The binder covered a patch of its target made up of one face of a helix, a neighbouring strand and the loops around them, a surface where charged side chains lay among hydrophobic ones. The target was a DUF2007 domain-containing protein from a candidate division NC10 bacterium, and the binder was a 73-residue minibinder. Every structure and outcome described here came from computational prediction, and none was measured.

Target sequence: MGFRDAYVTYDELHAERIRQVLEGAGIPCRLRSMRVAGYVGLNFGPLGEIRVLVPPPYAAKARRLIAQAMADGVLWRCGAPVEAG

Starting binder sequence: HSPKIKVSFYIRPDPMNKDELVILGRVEIETESGEKYIAYIVKPFKVSDDITEPMKEVFEKAKEVIKEVLKQQ

Predicted structure:
Amino acid sequence: MGFRDAYVTYDELHAERIRQVLEGAGIPCRLRSMRVAGYVGLNFGPLGEIRVLVPPPYAAKARRLIAQAMADGVLWRCGAPVEAG
Amino acid sequence: HSPKIKVSFYIRPDPMNKDELVILGRVEIETESGEKYIAYIVKPFKVSDDITEPMKEVFEKAKEVIKEVLKQQ
Repeated sequence: MGFRDAYVTYDELHAERIRQVLEGAGIPCRLRSMRVAGYVGLNFGPLGEIRVLVPPPYAAKARRLIAQAMADGVLWRCGAPVEAG
Repeated sequence: HSPKIKVSFYIRPDPMNKDELVILGRVEIETESGEKYIAYIVKPFKVSDDITEPMKEVFEKAKEVIKEVLKQQ
């Protein structure tokens, strides 16, 4: 049934590394920008929320994999999981 | 309404590796339905190294991403 939010982050490189972790585990993943109206081309600050989207059956596994990758030092800590419901 | 594609590149420090910078390519895609997606191209390189070959890899990957998006049109 499409894709739902599983994680939100505020760092573009972090978002892509999350996507790589998930895709490496066989979870389809898309990234979506939640920029506010107007352009936010910051060199040194946040670029707004970046939502990590997965198909709904994968949402719990995706959250666990992201948490494990942070615990393992594969990902730095940034953002937060998006819980069901 | 036609899909819109925007590509931008910037270089930033790698928070995981102090000796590295990252070339970060960003492909923004707005679908006909108005849904917005981002694809990133990430290439780390050492601060002490020549950026030329890393940047060529980024450009080639960006071309691949654009071709894939246009193929889906």

Three binder strands faced the target. On the first, Tyr10 and Arg12 met the target's Asp11, Glu12 and Leu13. On the second, Val22 touched target Leu13, while Leu24 and Arg26 met target Glu12. On the third, Tyr37 and Ile38 lay along the target strand running from Arg30 to Ser33, and Tyr40 and Val42 rested on the helix. From a binder loop, Asp14 formed a salt bridge with target Arg17, and Pro15 and Met16 leaned on target Trp76. Each step made a substitution in the incumbent, the best design up to that point, and was judged against it.

Step 1 was E28K, with which the binder was predicted to hold the target less firmly. Glu28, on the binder's second strand, had no persistent partner, yet the lysine variant could not be placed reliably on the target. Lost contacts did not explain this, though reversing the charge near target Arg35 may have introduced repulsion.

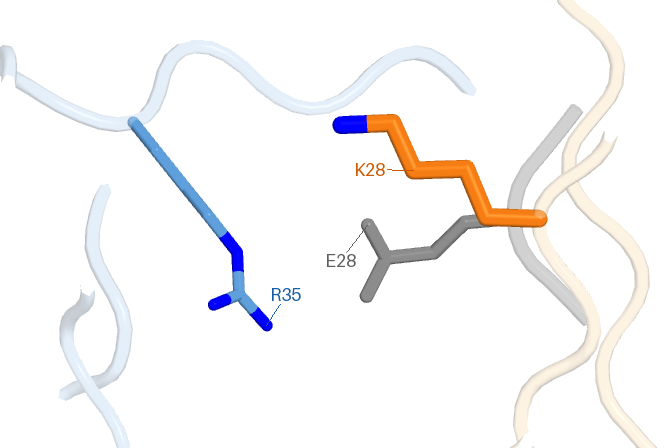
E28K laid onto the incumbent's pose near target Arg35, with the old side chain in gray, the new one in orange and the target in blue. The close-ups each come from a single predicted structure, whose polar contacts are dashed; some don't hold up in repeat predictions, and the text doesn't count them.

In step 2, swapping in Y10W was expected to make a weaker binder. Tyr10, on the first strand, had both pressed against target Glu12 and hydrogen-bonded to it, and with tryptophan no dependable binding arrangement emerged. The larger ring lacks tyrosine's hydroxyl and probably could not reproduce that geometry.

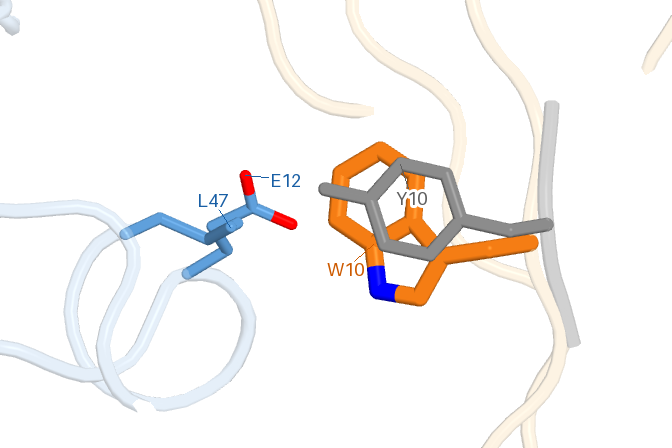
Y10W superimposed on the incumbent's pose, with target Glu12 and Leu47.

Carrying R26F in step 3, the binder was impaired in predicted binding. Arg26, on the second strand, had formed a salt bridge with target Glu12 while sitting close to the like charge of target Arg35. Phenylalanine removed attraction and repulsion together, and the binder's position became uncertain, suggesting that the attraction mattered more.

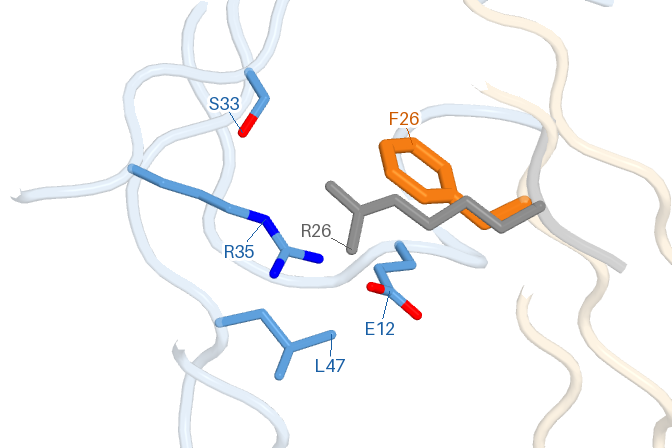
R26F laid onto the incumbent's pose among target Glu12, Ser33, Arg35 and Leu47.

With R26Y in step 4, the modelled binder held the target less firmly. Tyrosine offered a hydroxyl that could in principle hydrogen-bond to target Glu12, but no convincing complex formed. Both aromatic replacements pointed to a need for arginine's charge or its flexible reach.

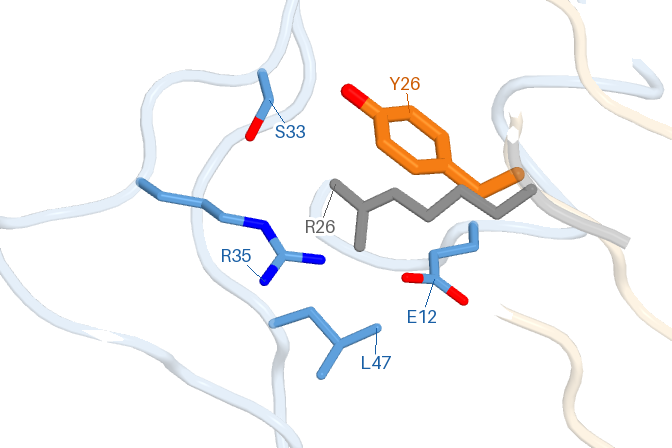
R26Y overlaid on the incumbent's pose, with target Glu12, Ser33, Arg35 and Leu47.

Step 5 swapped in Y40K and left a weaker binder in the prediction. Tyr40, on the third strand, had lain against target Glu12, Glu16 and Leu31, whereas the lysine variant had no well-defined placement. Lysine might seem a natural partner for glutamates, but this position probably depended on nonpolar contact with their carbon stems, where a charge would be costly to bury.

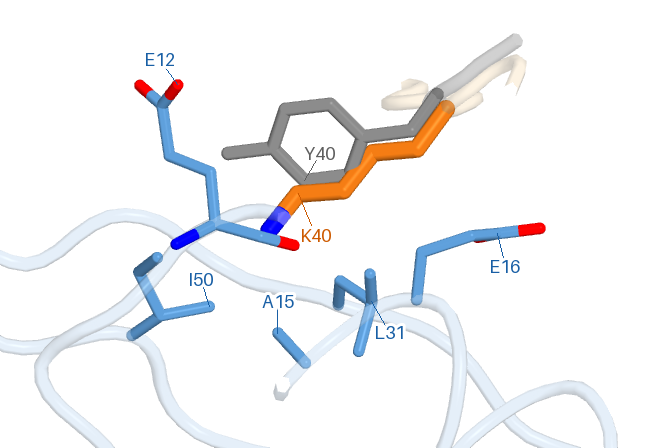
Y40K laid onto the incumbent's pose, with target Glu12, Ala15, Glu16, Leu31 and Ile50.

Carrying Y40H in step 6, the binder fell below the incumbent in computed binding. Histidine kept a ring where tyrosine had met the target's helix and strand, but the complex could not be modelled with confidence. A ring alone was apparently insufficient, and this one may have been too polar.

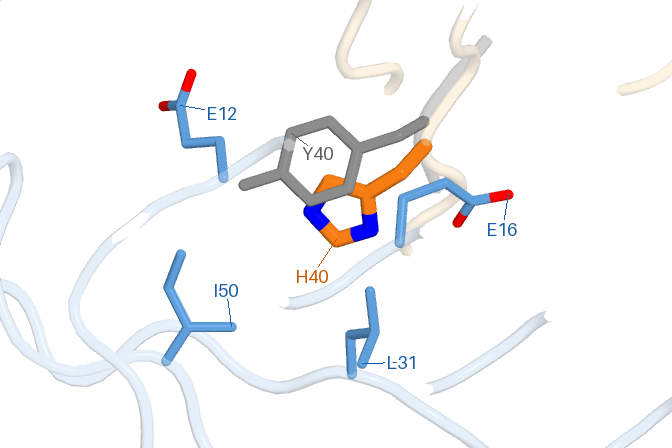
Y40H superimposed on the incumbent's pose beside target Glu12, Glu16, Leu31 and Ile50.

With I38L in step 7, the binder was predicted to hold the target about as firmly. Ile38, on the third strand, had made a backbone hydrogen bond with target Leu31 and touched Ser33. Leucine lay against target Leu31, Arg32 and Ser33 without that bond, the binder shifted, and its Tyr37 lost contact with target Arg30. Gains and losses seemed to cancel, and Ile38 stayed.

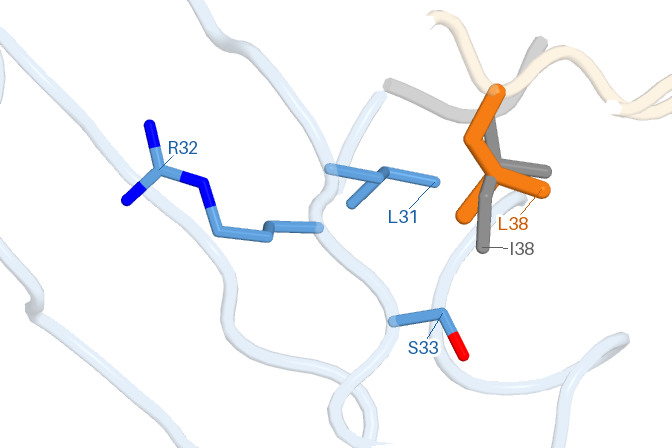
I38L beside target Leu31, Arg32 and Ser33.

Swapping in V42Y at step 8 weakened predicted binding. Val42, further along the third strand, had fitted against Leu13 and Glu16 of the target helix. With tyrosine the binder found no reliable seat, plausibly because so large a side chain held the strand away from the helix.

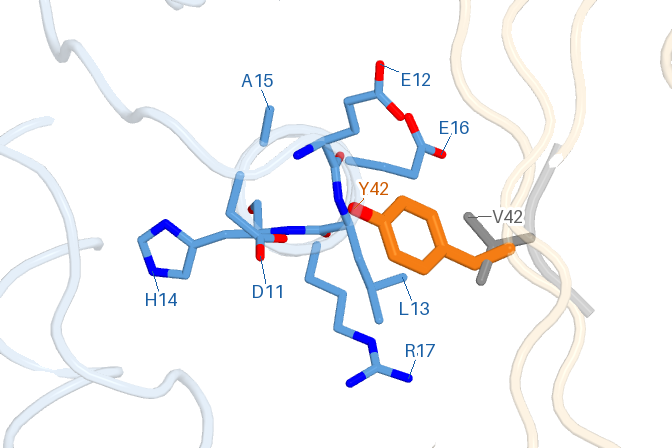
V42Y laid onto the incumbent's pose against target residues Asp11 through Arg17.

Bearing V22D in step 9, the binder was impaired in modelled binding. Val22, on the second strand, had made hydrophobic contact with target Leu13, and the aspartate variant yielded no trustworthy complex. A carboxylate pressed against leucine gives up water without gaining a partner, which was the likely cost.

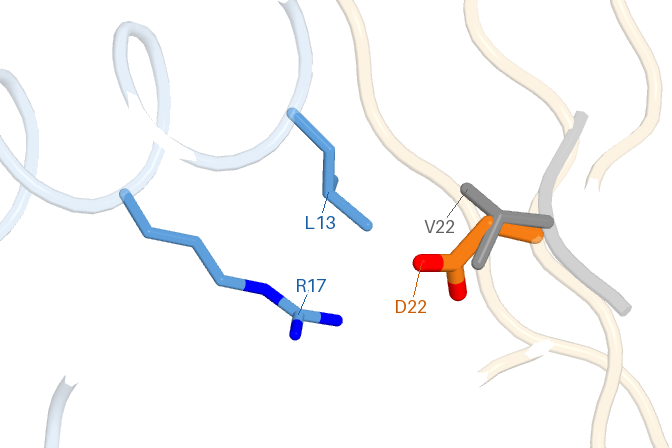
V22D overlaid on the incumbent's pose near target Leu13 and Arg17.

With R12K in step 10, the binder was expected to grip the target less firmly. Arg12, on the first strand, had paired with target Asp11 in a salt bridge and lain across Leu13. Although lysine preserved the charge, the binder's placement became doubtful. Arginine's longer reach and flat guanidinium group may have been needed to serve both neighbours at once.

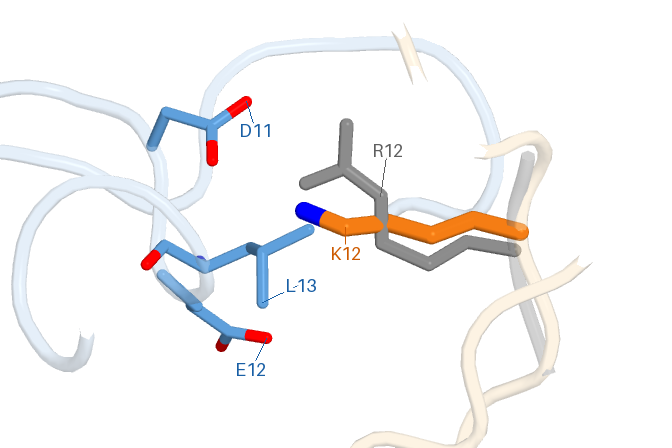
R12K laid onto the incumbent's pose, with target Asp11, Glu12 and Leu13.

Step 11 swapped in E28D, giving a binder predicted to be about equally good. Neither glutamate nor aspartate kept a lasting contact with the target. Set beside E28K, this suggested that charge mattered more than length here. The starting design remained the incumbent.

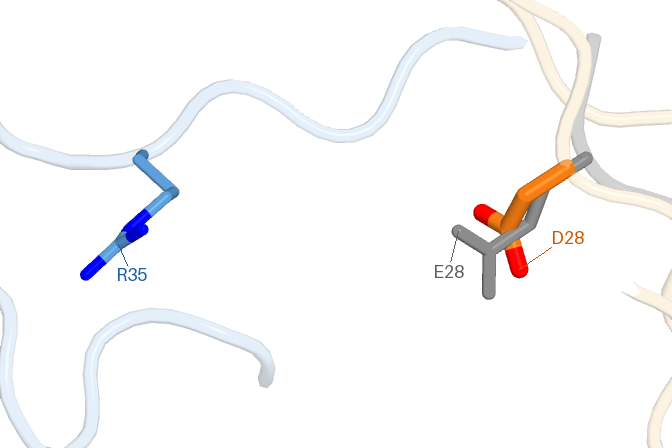
E28D near target Arg35.

Carrying Y40I in step 12, the binder was greatly improved in predicted binding and became the incumbent. Isoleucine kept tyrosine's contacts with target Glu12 and Glu16 but gave up Leu31. Elsewhere, binder Leu24 reached target Leu13, binder Arg26 hydrogen-bonded to target Ser33, and binder Glu35 formed a salt bridge with target Arg32, although binder Ile38 stopped touching Ser33. A compact nonpolar side chain may have let the whole sheet settle more snugly, without the polarity of lysine or histidine. The new contacts all appeared away from the substituted residue, a reason to inspect the entire interface after any change.

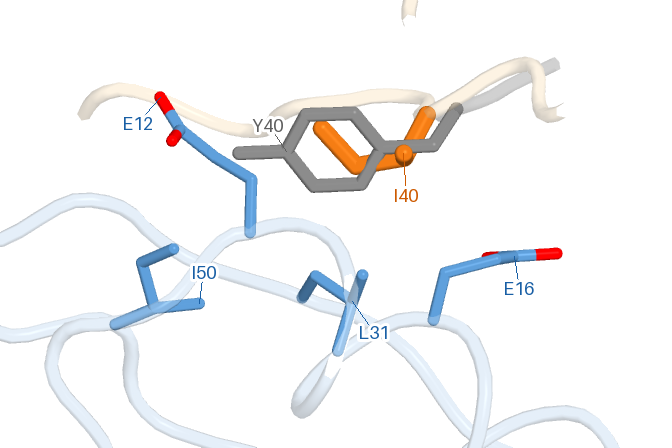
Y40I among target Glu12, Glu16, Leu31 and Ile50.

With Y37W added in step 13, the modelled binder held the target more firmly. In the incumbent, Tyr37 on the third strand lay against target Arg30 and Arg32. Tryptophan retained both and extended to target Leu53. Its broad ring system suits the flat faces and carbon stems of arginines, and the added hydrophobic contact probably helped. The substitution was carried forward with Y40I.

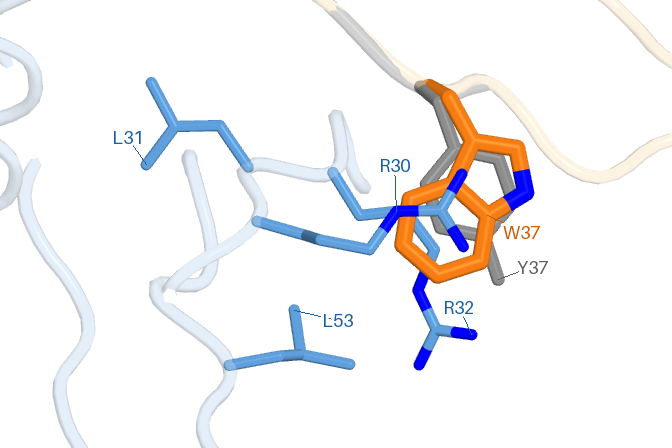
Y37W with target Arg30, Leu31, Arg32 and Leu53.

Swapping in K36I at step 14 made a stronger binder in the prediction. Lys36, on the third strand, had touched target Ser33 and shared a backbone hydrogen bond with it. Isoleucine preserved both and also leaned on target Arg35. Binder Glu28 gained a salt bridge to that arginine, binder Glu30 met target Ala37, and binder Arg26 settled against target Glu12 while losing its hydrogen bond to Ser33. Removing a positive charge beside Arg35 likely helped, as may the preference of beta-branched residues for strands. K36I joined the incumbent.

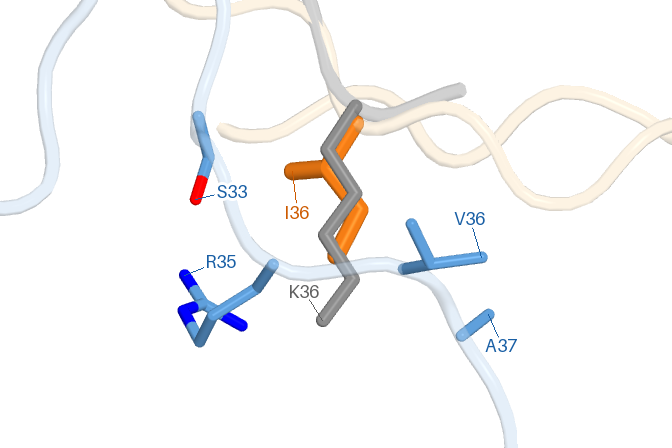
K36I beside target Ser33, Arg35, Val36 and Ala37.

Carrying S2N in step 15, the binder was essentially unchanged in computed binding. Ser2 lay in a loop at the binder's amino terminus, and neither it nor asparagine engaged the target consistently. The substitution was not kept.

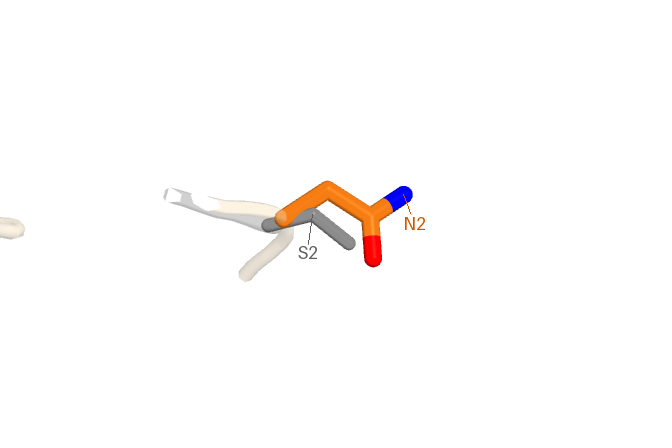
S2N, with no target residue near enough to draw.

With V42T in step 16, the binder was predicted to hold the target far less firmly. Threonine, nearly the same shape as valine, still touched target Leu13 and Glu16. However, binder Tyr10 no longer pressed on target Glu12, and target Ala37 lost both its contact with binder Glu30 and its backbone hydrogen bond with binder Gly34. A hydroxyl in place of a methyl may have unsettled a nonpolar contact, though the local contacts did not explain such distant losses. Together with V42Y, this argued for a side chain both small and hydrophobic, and Val42 stayed.

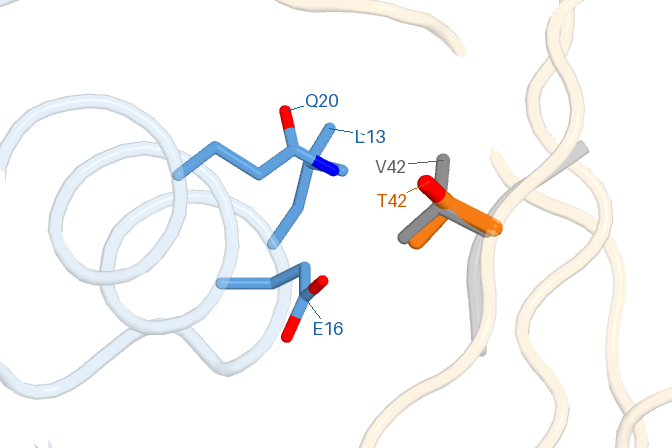
V42T against target Leu13, Glu16 and Gln20.

Step 17 swapped in T52A and left predicted affinity about where it was. Thr52 belonged to the binder's helix and had no regular contact with the target, nor did alanine acquire any. The incumbent stood.

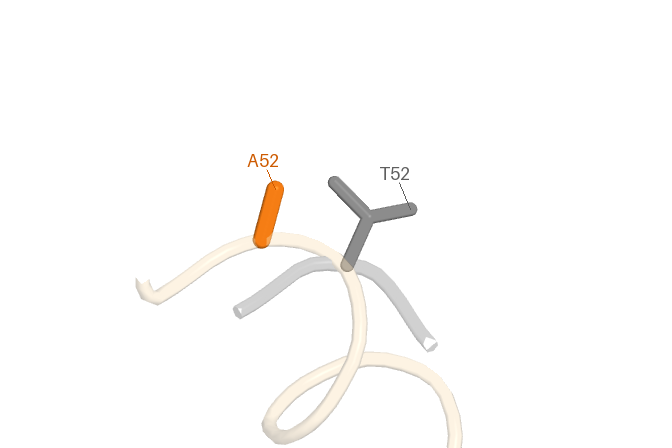
T52A, with no target residue within drawing range.

Carrying I36Y in step 18, the binder was severely impaired in modelled binding. Tyrosine kept the backbone hydrogen bond to target Ser33 but lost isoleucine's close fit against Ser33 and Arg35. Binder Trp37 gained a contact with target Leu31, while binder Glu30 and Gly34 both let go of target Ala37. Tyrosine, like isoleucine, is uncharged, so removing lysine's charge was evidently not enough, and the target loop probably needed a compact shape beside it. Ile36 was retained.

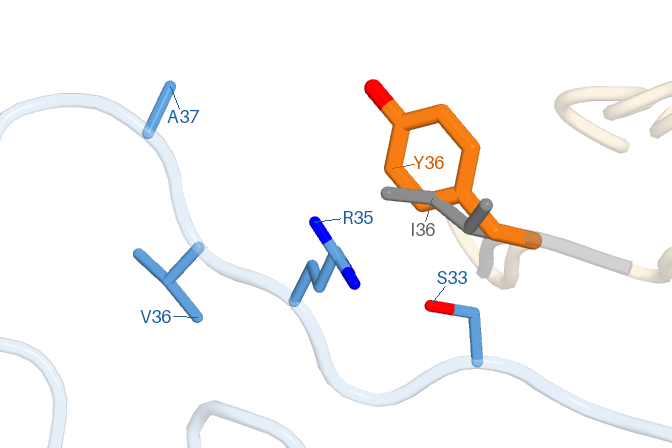
I36Y beside target Ser33, Arg35, Val36 and Ala37.

With I40V in step 19, the binder was expected to hold the target about as firmly as the incumbent did. Valine touched target Glu12 and Glu16 just as isoleucine had, supporting the inference that a small, branched, nonpolar residue suited this position. Ile40 remained.

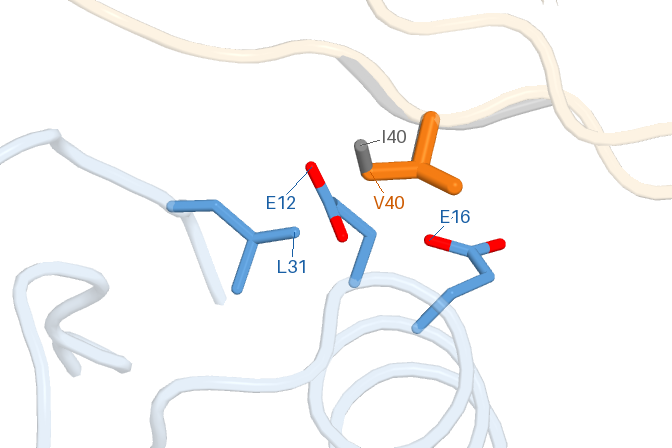
I40V with target Glu12, Glu16 and Leu31.

The best design overall was the incumbent established in step 14, K36I/Y37W/Y40I, which was predicted to bind far better than the starting design and had a confidently modelled interface. All its substitutions lay on the third strand.

Final binder sequence: HSPKIKVSFYIRPDPMNKDELVILGRVEIETESGEIWIAIIVKPFKVSDDITEPMKEVFEKAKEVIKEVLKQQ

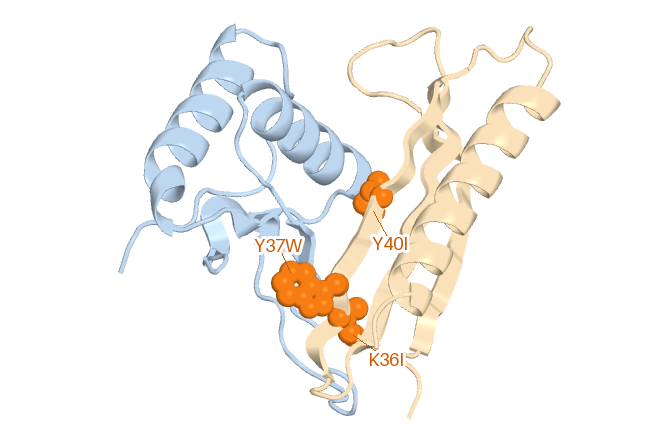
The whole final complex, with the target in pale blue, the binder in pale orange and the K36I/Y37W/Y40I side chains as orange spheres.

Against this target, the predictions favored a binder whose third strand paired with the target's backbone, through binder Ile38, Ile36 and Gly34 to target Leu31, Ser33 and Ala37 respectively. Along that strand they preferred isoleucine at position 36, a broad tryptophan at 37 over target Arg30, Arg32 and Leu53, and either isoleucine or leucine at 38. Facing the target helix, they favored compact hydrophobic residues: isoleucine or valine at 40, and valine at 22 and 42.

Around this core, the favored design kept specific polar partners, with binder Tyr10 and Arg26 on target Glu12 and binder Arg12 on target Asp11. Its Arg26 also paired with target Glu49, and its Glu28 with target Arg35. The salt bridges from binder Asp14 and Glu35, and the contacts of Pro15, Met16, Leu24 and Glu30, were present but never tested by substitution. The predictions disfavored polar or charged replacements at binder positions 22, 40 and 42, bulky tyrosine at 36, 40 and 42, and lysine near target Arg35. They also argued against aromatic rings in place of Arg26, and against even seemingly conservative replacements of Tyr10 and Arg12.